Mutating an antibody Fv against an AsnC-family regulator

The target was an AsnC-family transcriptional regulator from Palleronia, possibly a single domain of the protein. Its site was a largely helical surface with neighbouring loops and part of a strand, where charged and hydrophobic side chains lay close together.

Target sequence: MQCVFVQIRCRPGTAYKVAEEIVLRELQSELYSTSGDFDLLLKLYIPKGQDVGKYINDHLLDIDGIERTLTTLTFRAF

Starting Fv: VH: EVQLLESGGGVVQPGGSLRLSCAASGFTFSLQNMNWVRQAPGRGLEWVSAIDKFGVDTYYADSVKGRFTISRDNSKNTLYLQMNSLRAEDTAVYYCAKLVYYIRKGSKWYTFDYWGQGTLVTVSS VL: DIVMTQSPLSLPVTPGEPASISCRSSQSLLLFADVNLLDWYLQKPGQSPQLLIYLASKRYSGVPDRFSGSGSGTDFTLKISRVEAEDVGVYYCMQKLQKLITFGQGTRLEIK

Predicted structure:
Amino acid sequence: MQCVFVQIRCRPGTAYKVAEEIVLRELQSELYSTSGDFDLLLKLYIPKGQDVGKYINDHLLDIDGIERTLTTLTFRAF
Amino acid sequence: EVQLLESGGGVVQPGGSLRLSCAASGFTFSLQNMNWVRQAPGRGLEWVSAIDKFGVDTYYADSVKGRFTISRDNSKNTLYLQMNSLRAEDTAVYYCAKLVYYIRKGSKWYTFDYWGQGTLVTVSS
Amino acid sequence: DIVMTQSPLSLPVTPGEPASISCRSSQSLLLFADVNLLDWYLQKPGQSPQLLIYLASKRYSGVPDRFSGSGSGTDFTLKISRVEAEDVGVYYCMQKLQKLITFGQGTRLEIK
Repeated sequence: MQCVFVQIRCRPGTAYKVAEEIVLRELQSELYSTSGDFDLLLKLYIPKGQDVGKYINDHLLDIDGIERTLTTLTFRAF
Repeated sequence: EVQLLESGGGVVQPGGSLRLSCAASGFTFSLQNMNWVRQAPGRGLEWVSAIDKFGVDTYYADSVKGRFTISRDNSKNTLYLQMNSLRAEDTAVYYCAKLVYYIRKGSKWYTFDYWGQGTLVTVSS
Repeated sequence: DIVMTQSPLSLPVTPGEPASISCRSSQSLLLFADVNLLDWYLQKPGQSPQLLIYLASKRYSGVPDRFSGSGSGTDFTLKISRVEAEDVGVYYCMQKLQKLITFGQGTRLEIK
């Protein structure tokens, strides 16, 4: 399993509804509301050998309210 | 067709151990959080344990914590429950289950919920 | 833990008559915005549990429209508008708002 972080920017007023959808889909290992340019921080694990971009597109990006995402791959935990 | 097939039940003395298995097919097992739920004869449903799809986080009912261990092997599409220090009150049918989850697309909801047929564990003195 | 309390625990019903089952939670089941994480299951004699109602009020695929769910927060109701013989079994409410999932005690529906 590969650990991935996704920052999510939502349309104004939709962040809690987007967070509901993520939890209802059971996508998250962890999910947080955040300050700054993004509204949510999602931690998840993706099976090794999967196309990360396609996985995010297929399982996350069809949620109504998401304007953009920024995906951070991780290589090593310390 | 989705199937969850429990095995490993049987009769065991108090203090003994048993390992339950649940073979999954017909869905992408590695994408699903999984649960064990039990039902003592003539009694209601009791949730026992859960494991996330990542195999990282595990959760236990207080009645089994420290005695039972949930695990999964995504390469074999199999869920496990190792039961140690068994007691008479652990006598039950044990179900492997994917408890309901939900995907909203537009005005439609897509949901699924799947249970095995259960395997009987009898702890007799 | 969230405690789920059902009433009644035993419910004898004449065929064709309505039935109503109450479920009360010790804490609100509202997630973040407008979804209540309360689901209803039926266990028919000799069978595994099967989902009836999800998210408090939505019927699962193949469930007849005589079944309806309502409520929010801490108080939820399952109604059967006209009970049929195949409705016999034990009804459970379930919450998964917290990691520690809990069921109500069950309501045994019987034909009298």

Residues are numbered sequentially along each chain, not by an antibody scheme. Antibody residues are marked heavy-chain or light-chain, and all others belong to the target. Every structure and effect on binding described here was computed, and none was measured.

In the starting model, CDR-L1 lay along the target helix from Tyr16 to Leu24. CDR-H3 met the end of that helix and the following loop at Leu24, Arg25 and Glu26, while CDR-H2 reached Met1 and Tyr45. Each mutant was made from, and compared with, the best design so far, called the reference. The starting Fv was the first reference.

Heavy-chain Lys53 to Gln with light-chain Phe32 to Ser was predicted to be deleterious. In CDR-H2, the lysine had hydrogen-bonded to the backbone of Glu26, which the glutamine only grazed. In CDR-L1, the phenylalanine had covered Tyr16, Ala19, Glu20 and Val23. Serine kept the main-chain bond to Glu20, touched Tyr16 and hydrogen-bonded to its backbone, but left the rest of the patch. Either loss could have been responsible, and the pair was dropped.

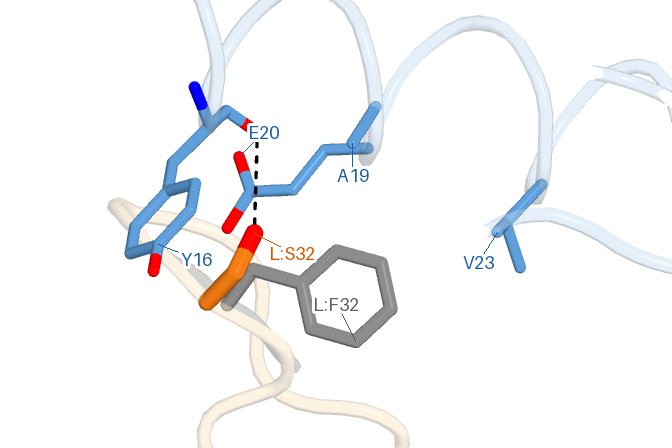
Light-chain Phe32 to Ser, with the old side chain in gray, the new one in orange, and target Tyr16, Ala19, Glu20 and Val23 in blue. Each close-up shows one of several predicted models, with close polar atoms joined by dashes; some don't hold up in repeat predictions, and the text doesn't count them.

Heavy-chain Leu31 to Gly was predicted to be neutral. This CDR-H1 leucine had rested against Tyr55, whereas glycine made no lasting contact. The contact with Tyr55 apparently contributed little, and the reference was unchanged.

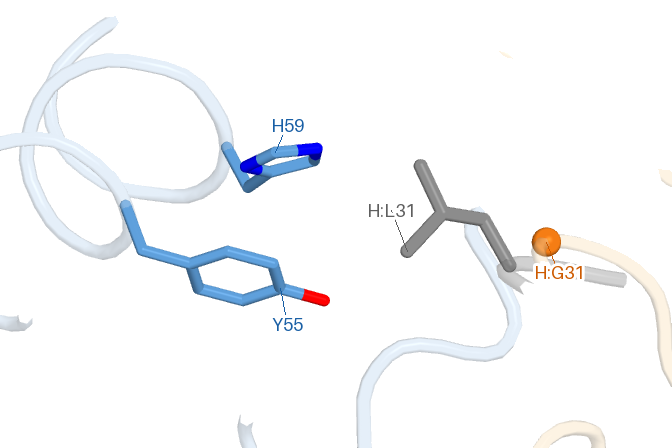
Heavy-chain Leu31 to Gly, with target Tyr55 and His59.

Light-chain Leu31 to Ile ranked worse and was not kept. The CDR-L1 leucine had touched Glu20, Val23 and Leu24. Isoleucine lost Val23, and the adjacent light-chain Phe32 lost its backbone hydrogen bond to Glu20, although heavy-chain Arg104 gained a salt bridge to Glu21. As both side chains are hydrophobic and equal in size, shape probably mattered to how the loop sat on the helix.

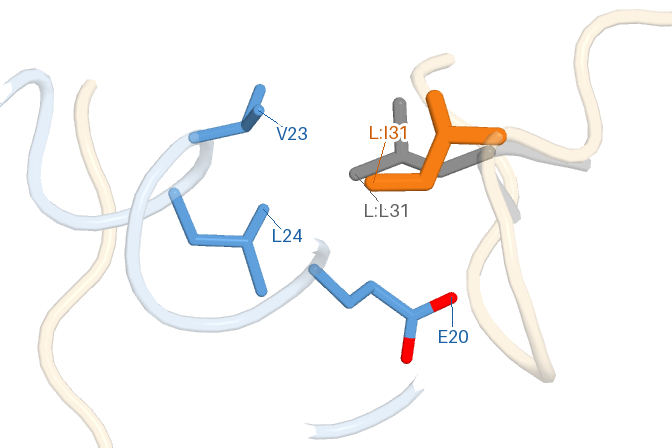
Light-chain Leu31 to Ile beside target Glu20, Val23 and Leu24.

Light-chain Phe32 to Lys was expected to reduce affinity sharply. The mutant could not be placed reliably on the target, so there were no new contacts to read. A flexible, charged side chain was presumably a poor substitute for a ring lying over Tyr16, Ala19 and Val23, even with acidic Glu20 nearby. Phenylalanine was retained.

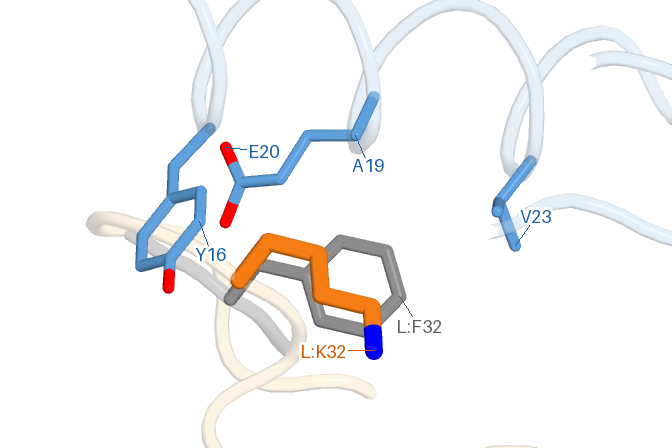
Light-chain Phe32 to Lys, with target Tyr16, Ala19, Glu20 and Val23.

Light-chain Leu31 to Phe together with light-chain Asp34 to Thr was predicted to weaken binding. The new ring kept Val23 but exchanged Glu20 and Leu24 for the target's own Leu31. Threonine leaned on Tyr16 and lacked the aspartate's backbone hydrogen bond to Glu20, and light-chain Phe32 and Ala33 lost theirs too. CDR-L1 seemed to have slipped from its seat around Glu20, though neither mutation could be blamed alone. Both were set aside.

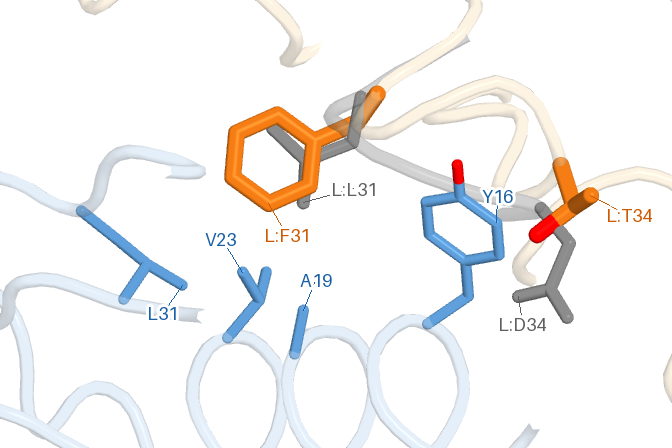
Light-chain Leu31 to Phe and Asp34 to Thr, with the old binder laid onto the new pose beside target Tyr16, Ala19, Val23 and Leu31.

Heavy-chain Phe54 to Leu with light-chain Asp34 to Gly was predicted to be beneficial. In CDR-H2, leucine kept the ring's contacts with Met1 and Tyr45 and gave up Ser29. In CDR-L1, glycine preserved the backbone hydrogen bond to Glu20 while removing a carboxylate that had sat close to that glutamate. Elsewhere, heavy-chain Leu31, Tyr102 and Arg104 gained contacts with Pro47, Arg25 and His59, respectively. Relief of charge repulsion was a plausible explanation, but neither mutation was tested alone. This mutant became the reference.

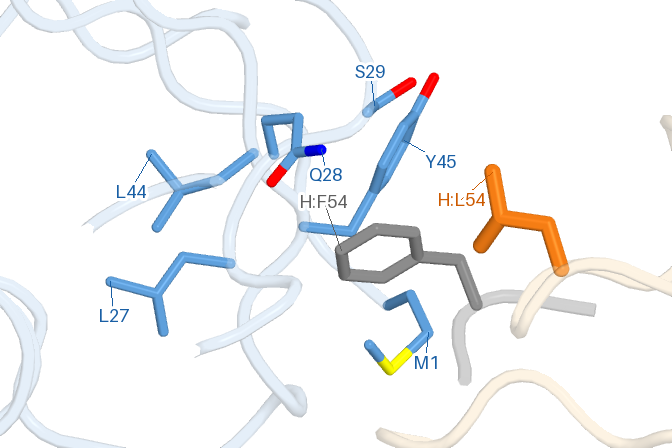
Heavy-chain Phe54 to Leu among target Met1, Leu27, Gln28, Ser29, Leu44 and Tyr45.

The mutant combining heavy-chain Tyr102 to Phe and light-chain Leu31 to Ala ranked far worse. It gave no dependable model of the complex and was discarded. In the reference, the CDR-H3 tyrosine lay against Glu21, Leu24 and Arg25, with a hydrogen bond from its backbone to that of Leu24, and the leucine touched Glu20 and Val23. The cost could have come from the missing hydroxyl, the shortened aliphatic side chain, or both.

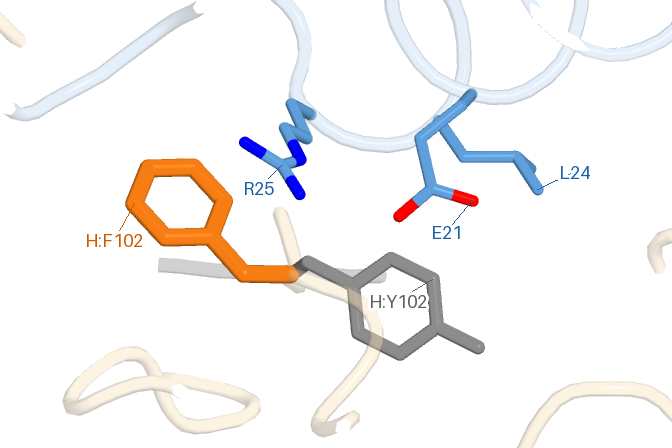
Heavy-chain Tyr102 to Phe, with target Glu21, Leu24 and Arg25.

Heavy-chain Val100 to Leu with light-chain Leu31 to Phe was expected to reduce affinity. The CDR-H3 valine had sat against Glu26, which leucine hardly reached, while the new phenylalanine still met Glu20 and Val23. Heavy-chain Lys98 gained a salt bridge to Glu26, but heavy-chain Tyr102 lost its backbone bond to Leu24, heavy-chain Arg104 its salt bridge to Asp58, and heavy-chain Leu54 its contact with Met1. The added bulk may have displaced the heavy chain. The reference stood.

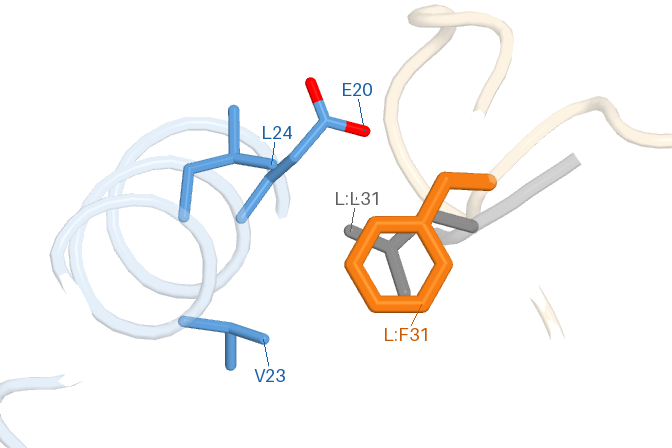
Light-chain Leu31 to Phe beside target Glu20, Val23 and Leu24.

Heavy-chain Tyr101 to Arg was predicted to be deleterious. The CDR-H3 tyrosine had contacted Leu24. Arginine lay against Glu26 instead, without forming a salt bridge despite the opposite charge. Heavy-chain Val100 lost Glu26, and heavy-chain Arg104 lost its pairing with Asp58, suggesting that the long side chain disturbed the rest of the loop. It was not carried forward.

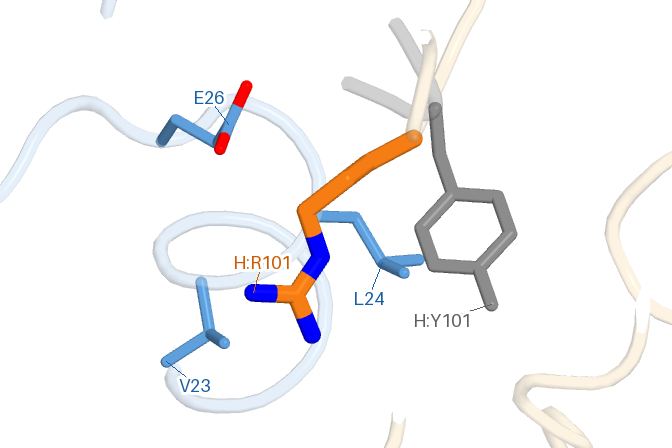
Heavy-chain Tyr101 to Arg, with target Val23, Leu24 and Glu26.

Heavy-chain Leu31 to Glu plus heavy-chain Leu99 to Asp was predicted to weaken binding greatly, and no credible placement emerged. The first leucine had touched Pro47, while the second, in CDR-H3, had no stable contact with the target. New acids might have been repelled by the site's own carboxylates, or the aspartate might have unsettled the loop, but the contacts could not show which. The pair was rejected.

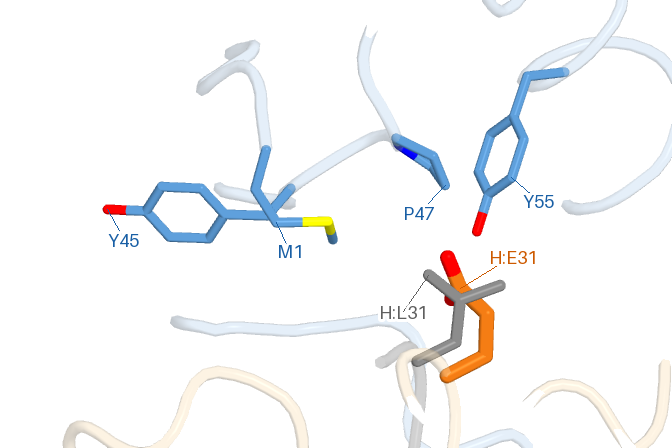
Heavy-chain Leu31 to Glu, with the mutant laid onto the earlier design's pose near target Met1, Tyr45, Pro47 and Tyr55.

Light-chain Phe32 to Asn ranked far worse. Asparagine kept the backbone bond to Glu20 and added a side-chain hydrogen bond to it, but abandoned Tyr16, Ala19 and Val23. The Fv shifted on the target, and the CDR-H3 contacts rearranged. The extra polar bond apparently could not replace the ring's hydrophobic coverage, and the reference was kept.

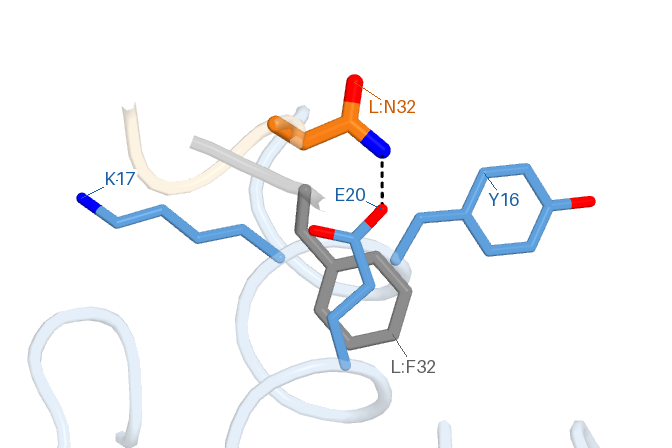
Light-chain Phe32 to Asn, with the old binder laid onto the new pose beside target Tyr16, Lys17 and Glu20.

Heavy-chain Tyr101 to Glu was predicted to be strongly deleterious and was dropped. Contact with Leu24 gave way to a carboxylate close to Glu26. The Fv moved, making new CDR-H2 contacts with Met1, Tyr45 and Pro47, while heavy-chain Lys53 and Val100 both let go of Glu26. Repulsion between the glutamates was the likely cause.

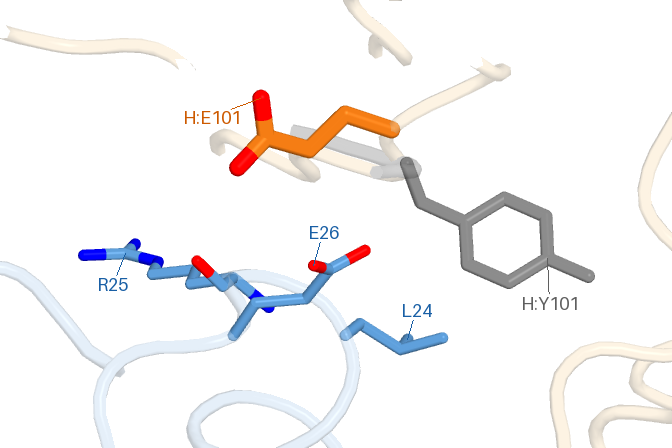
Heavy-chain Tyr101 to Glu, with target Leu24, Arg25 and Glu26.

For heavy-chain Leu54 to Ile, the predicted effect was neutral. Isoleucine met Met1 and Tyr45 just as leucine had, so this patch seemed indifferent to where the side chain branched. Leucine stayed in the reference.

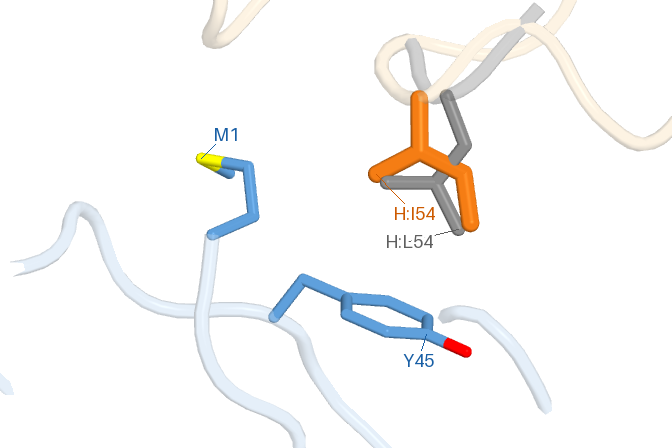
Heavy-chain Leu54 to Ile beside target Met1 and Tyr45.

Heavy-chain Tyr101 to Ser was expected to enhance affinity. Serine sat against Glu26, whereas tyrosine had touched Leu24, and the partners of that glutamate changed. Heavy-chain Lys98 gained a salt bridge to it, while light-chain Lys96 lost its own, heavy-chain Asn33 lost a hydrogen bond and heavy-chain Val100 lost contact. That exchange did not by itself explain the gain. Taken with the arginine and glutamate mutants, the result suggested that a small, uncharged residue fitted best beside Glu26. The serine was carried forward in the new reference.

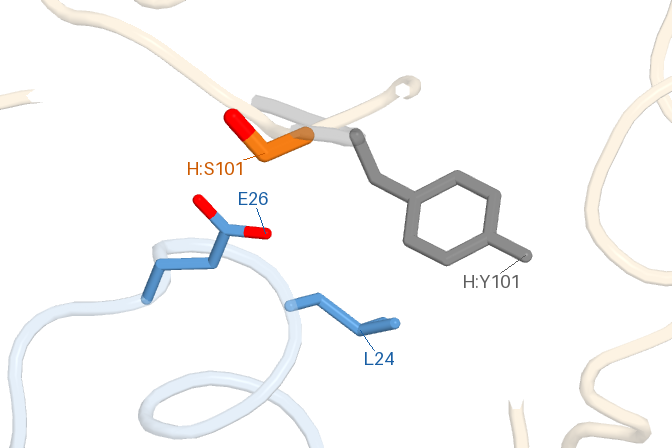
Heavy-chain Tyr101 to Ser, with target Leu24 and Glu26.

Light-chain Phe32 to Asn combined with light-chain Leu37 to Lys was predicted to weaken binding severely. This time the asparagine held no persistent contact. The lysine merely brushed Val23, much as the leucine had brushed Leu24. Light-chain Gly34 and Val35 lost their backbone bonds to Glu20, and light-chain Ala33 left Tyr16. The asparagine alone had been very costly in the previous reference, so it may have been enough here, and the lysine's share was unknown. Neither was kept.

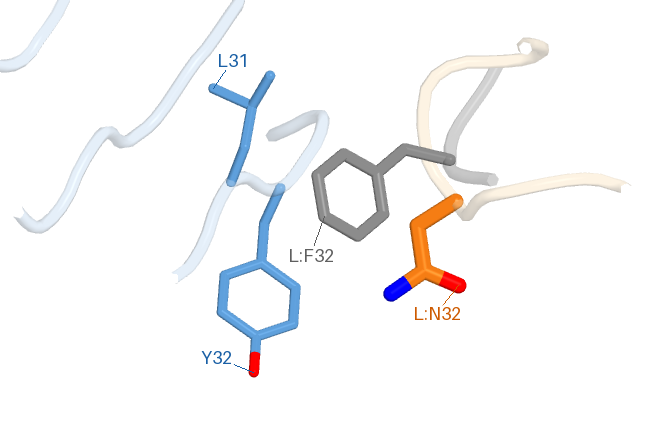
Light-chain Phe32 to Asn, with the old binder laid onto the new pose near target Leu31 and Tyr32.

With light-chain Phe32 to Gly and light-chain Gly34 to Arg, the Fv ranked worse. Neither new residue stayed in touch with the target, so the ring's coverage of the helix and the backbone bonds from these positions to Glu20 were gone. Arginine formed no salt bridge with Glu20, although its effect could not be separated from the loss of the ring. The reference was unchanged.

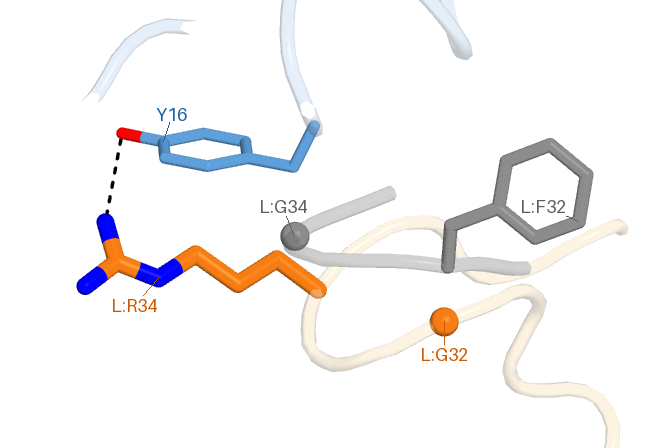
Light-chain Phe32 to Gly and Gly34 to Arg, with the old binder laid onto the new pose beside target Tyr16.

Heavy-chain Trp109 to Pro with light-chain Leu55 to Lys was expected to reduce affinity. The CDR-H3 tryptophan had lain against Arg25 and His59 and hydrogen-bonded to Asp62, and proline did none of this. In CDR-L2, lysine only skimmed Leu24, where leucine had made a hydrophobic contact. Heavy-chain Lys98 lost its salt bridge to Glu26, and heavy-chain Arg104 traded a bond to the Asp58 backbone for a salt bridge to Asp62, coming close to the like charge of Arg25. Either mutation could have accounted for the result, and both were discarded.

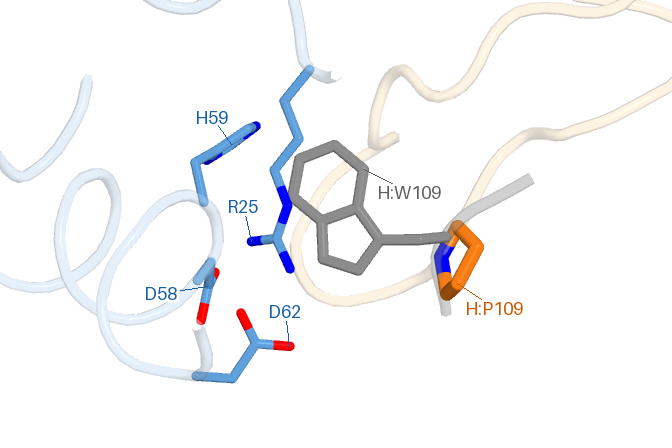
Heavy-chain Trp109 to Pro, with target Arg25, Asp58, His59 and Asp62.

The best design overall carried heavy-chain Phe54 to Leu, heavy-chain Tyr101 to Ser and light-chain Asp34 to Gly. It ranked far better than the starting Fv, and its interface was predicted with confidence.

Final Fv: VH: EVQLLESGGGVVQPGGSLRLSCAASGFTFSLQNMNWVRQAPGRGLEWVSAIDKLGVDTYYADSVKGRFTISRDNSKNTLYLQMNSLRAEDTAVYYCAKLVSYIRKGSKWYTFDYWGQGTLVTVSS VL: DIVMTQSPLSLPVTPGEPASISCRSSQSLLLFAGVNLLDWYLQKPGQSPQLLIYLASKRYSGVPDRFSGSGSGTDFTLKISRVEAEDVGVYYCMQKLQKLITFGQGTRLEIK

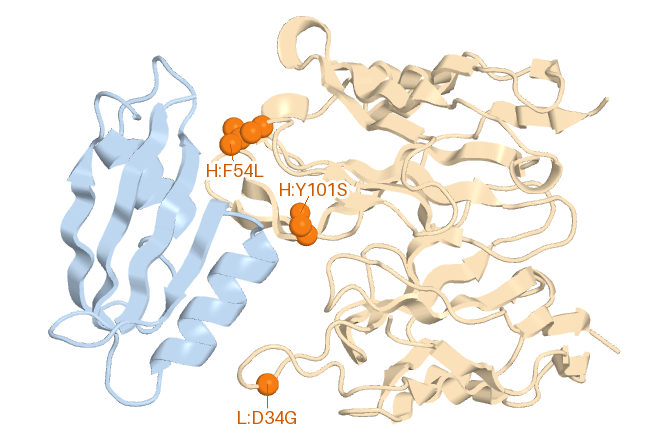
The whole final complex, with the target in pale blue, the binder in pale orange and the side chains that differ from the start as orange spheres.

The predictions favored, most clearly, a CDR-L1 loop seated on the helix from Tyr16 to Val23. Light-chain Phe32 supplied a large hydrophobic ring there, and every mutant that made it small, polar or charged ranked worse or far worse. Light-chain position 31 favored leucine even over isoleucine. The backbone of light-chain residues 32 to 35 hydrogen-bonded to Glu20, and the preferred design had glycine in place of an acid at light-chain position 34, although that change was never isolated.

In the heavy chain, the predictions favored small, neutral Ser101 beside the target's Glu26, with heavy-chain Lys98 pairing with that glutamate's charge and heavy-chain Lys53 bonding to its backbone. Leucine or isoleucine at heavy-chain position 54 served about equally against Met1 and Tyr45. Heavy-chain Tyr102, Arg104 and Trp109, with light-chain Leu55, covered the surface from Leu24 and Arg25 across to Asp58, His59 and Asp62, but their individual contributions were not tested. The changes to avoid, by these predictions, were removing the CDR-L1 ring, placing an acid near Glu26 or probably Glu20, and exchanging hydrophobic contact residues for charged ones, even where an opposite charge lay nearby.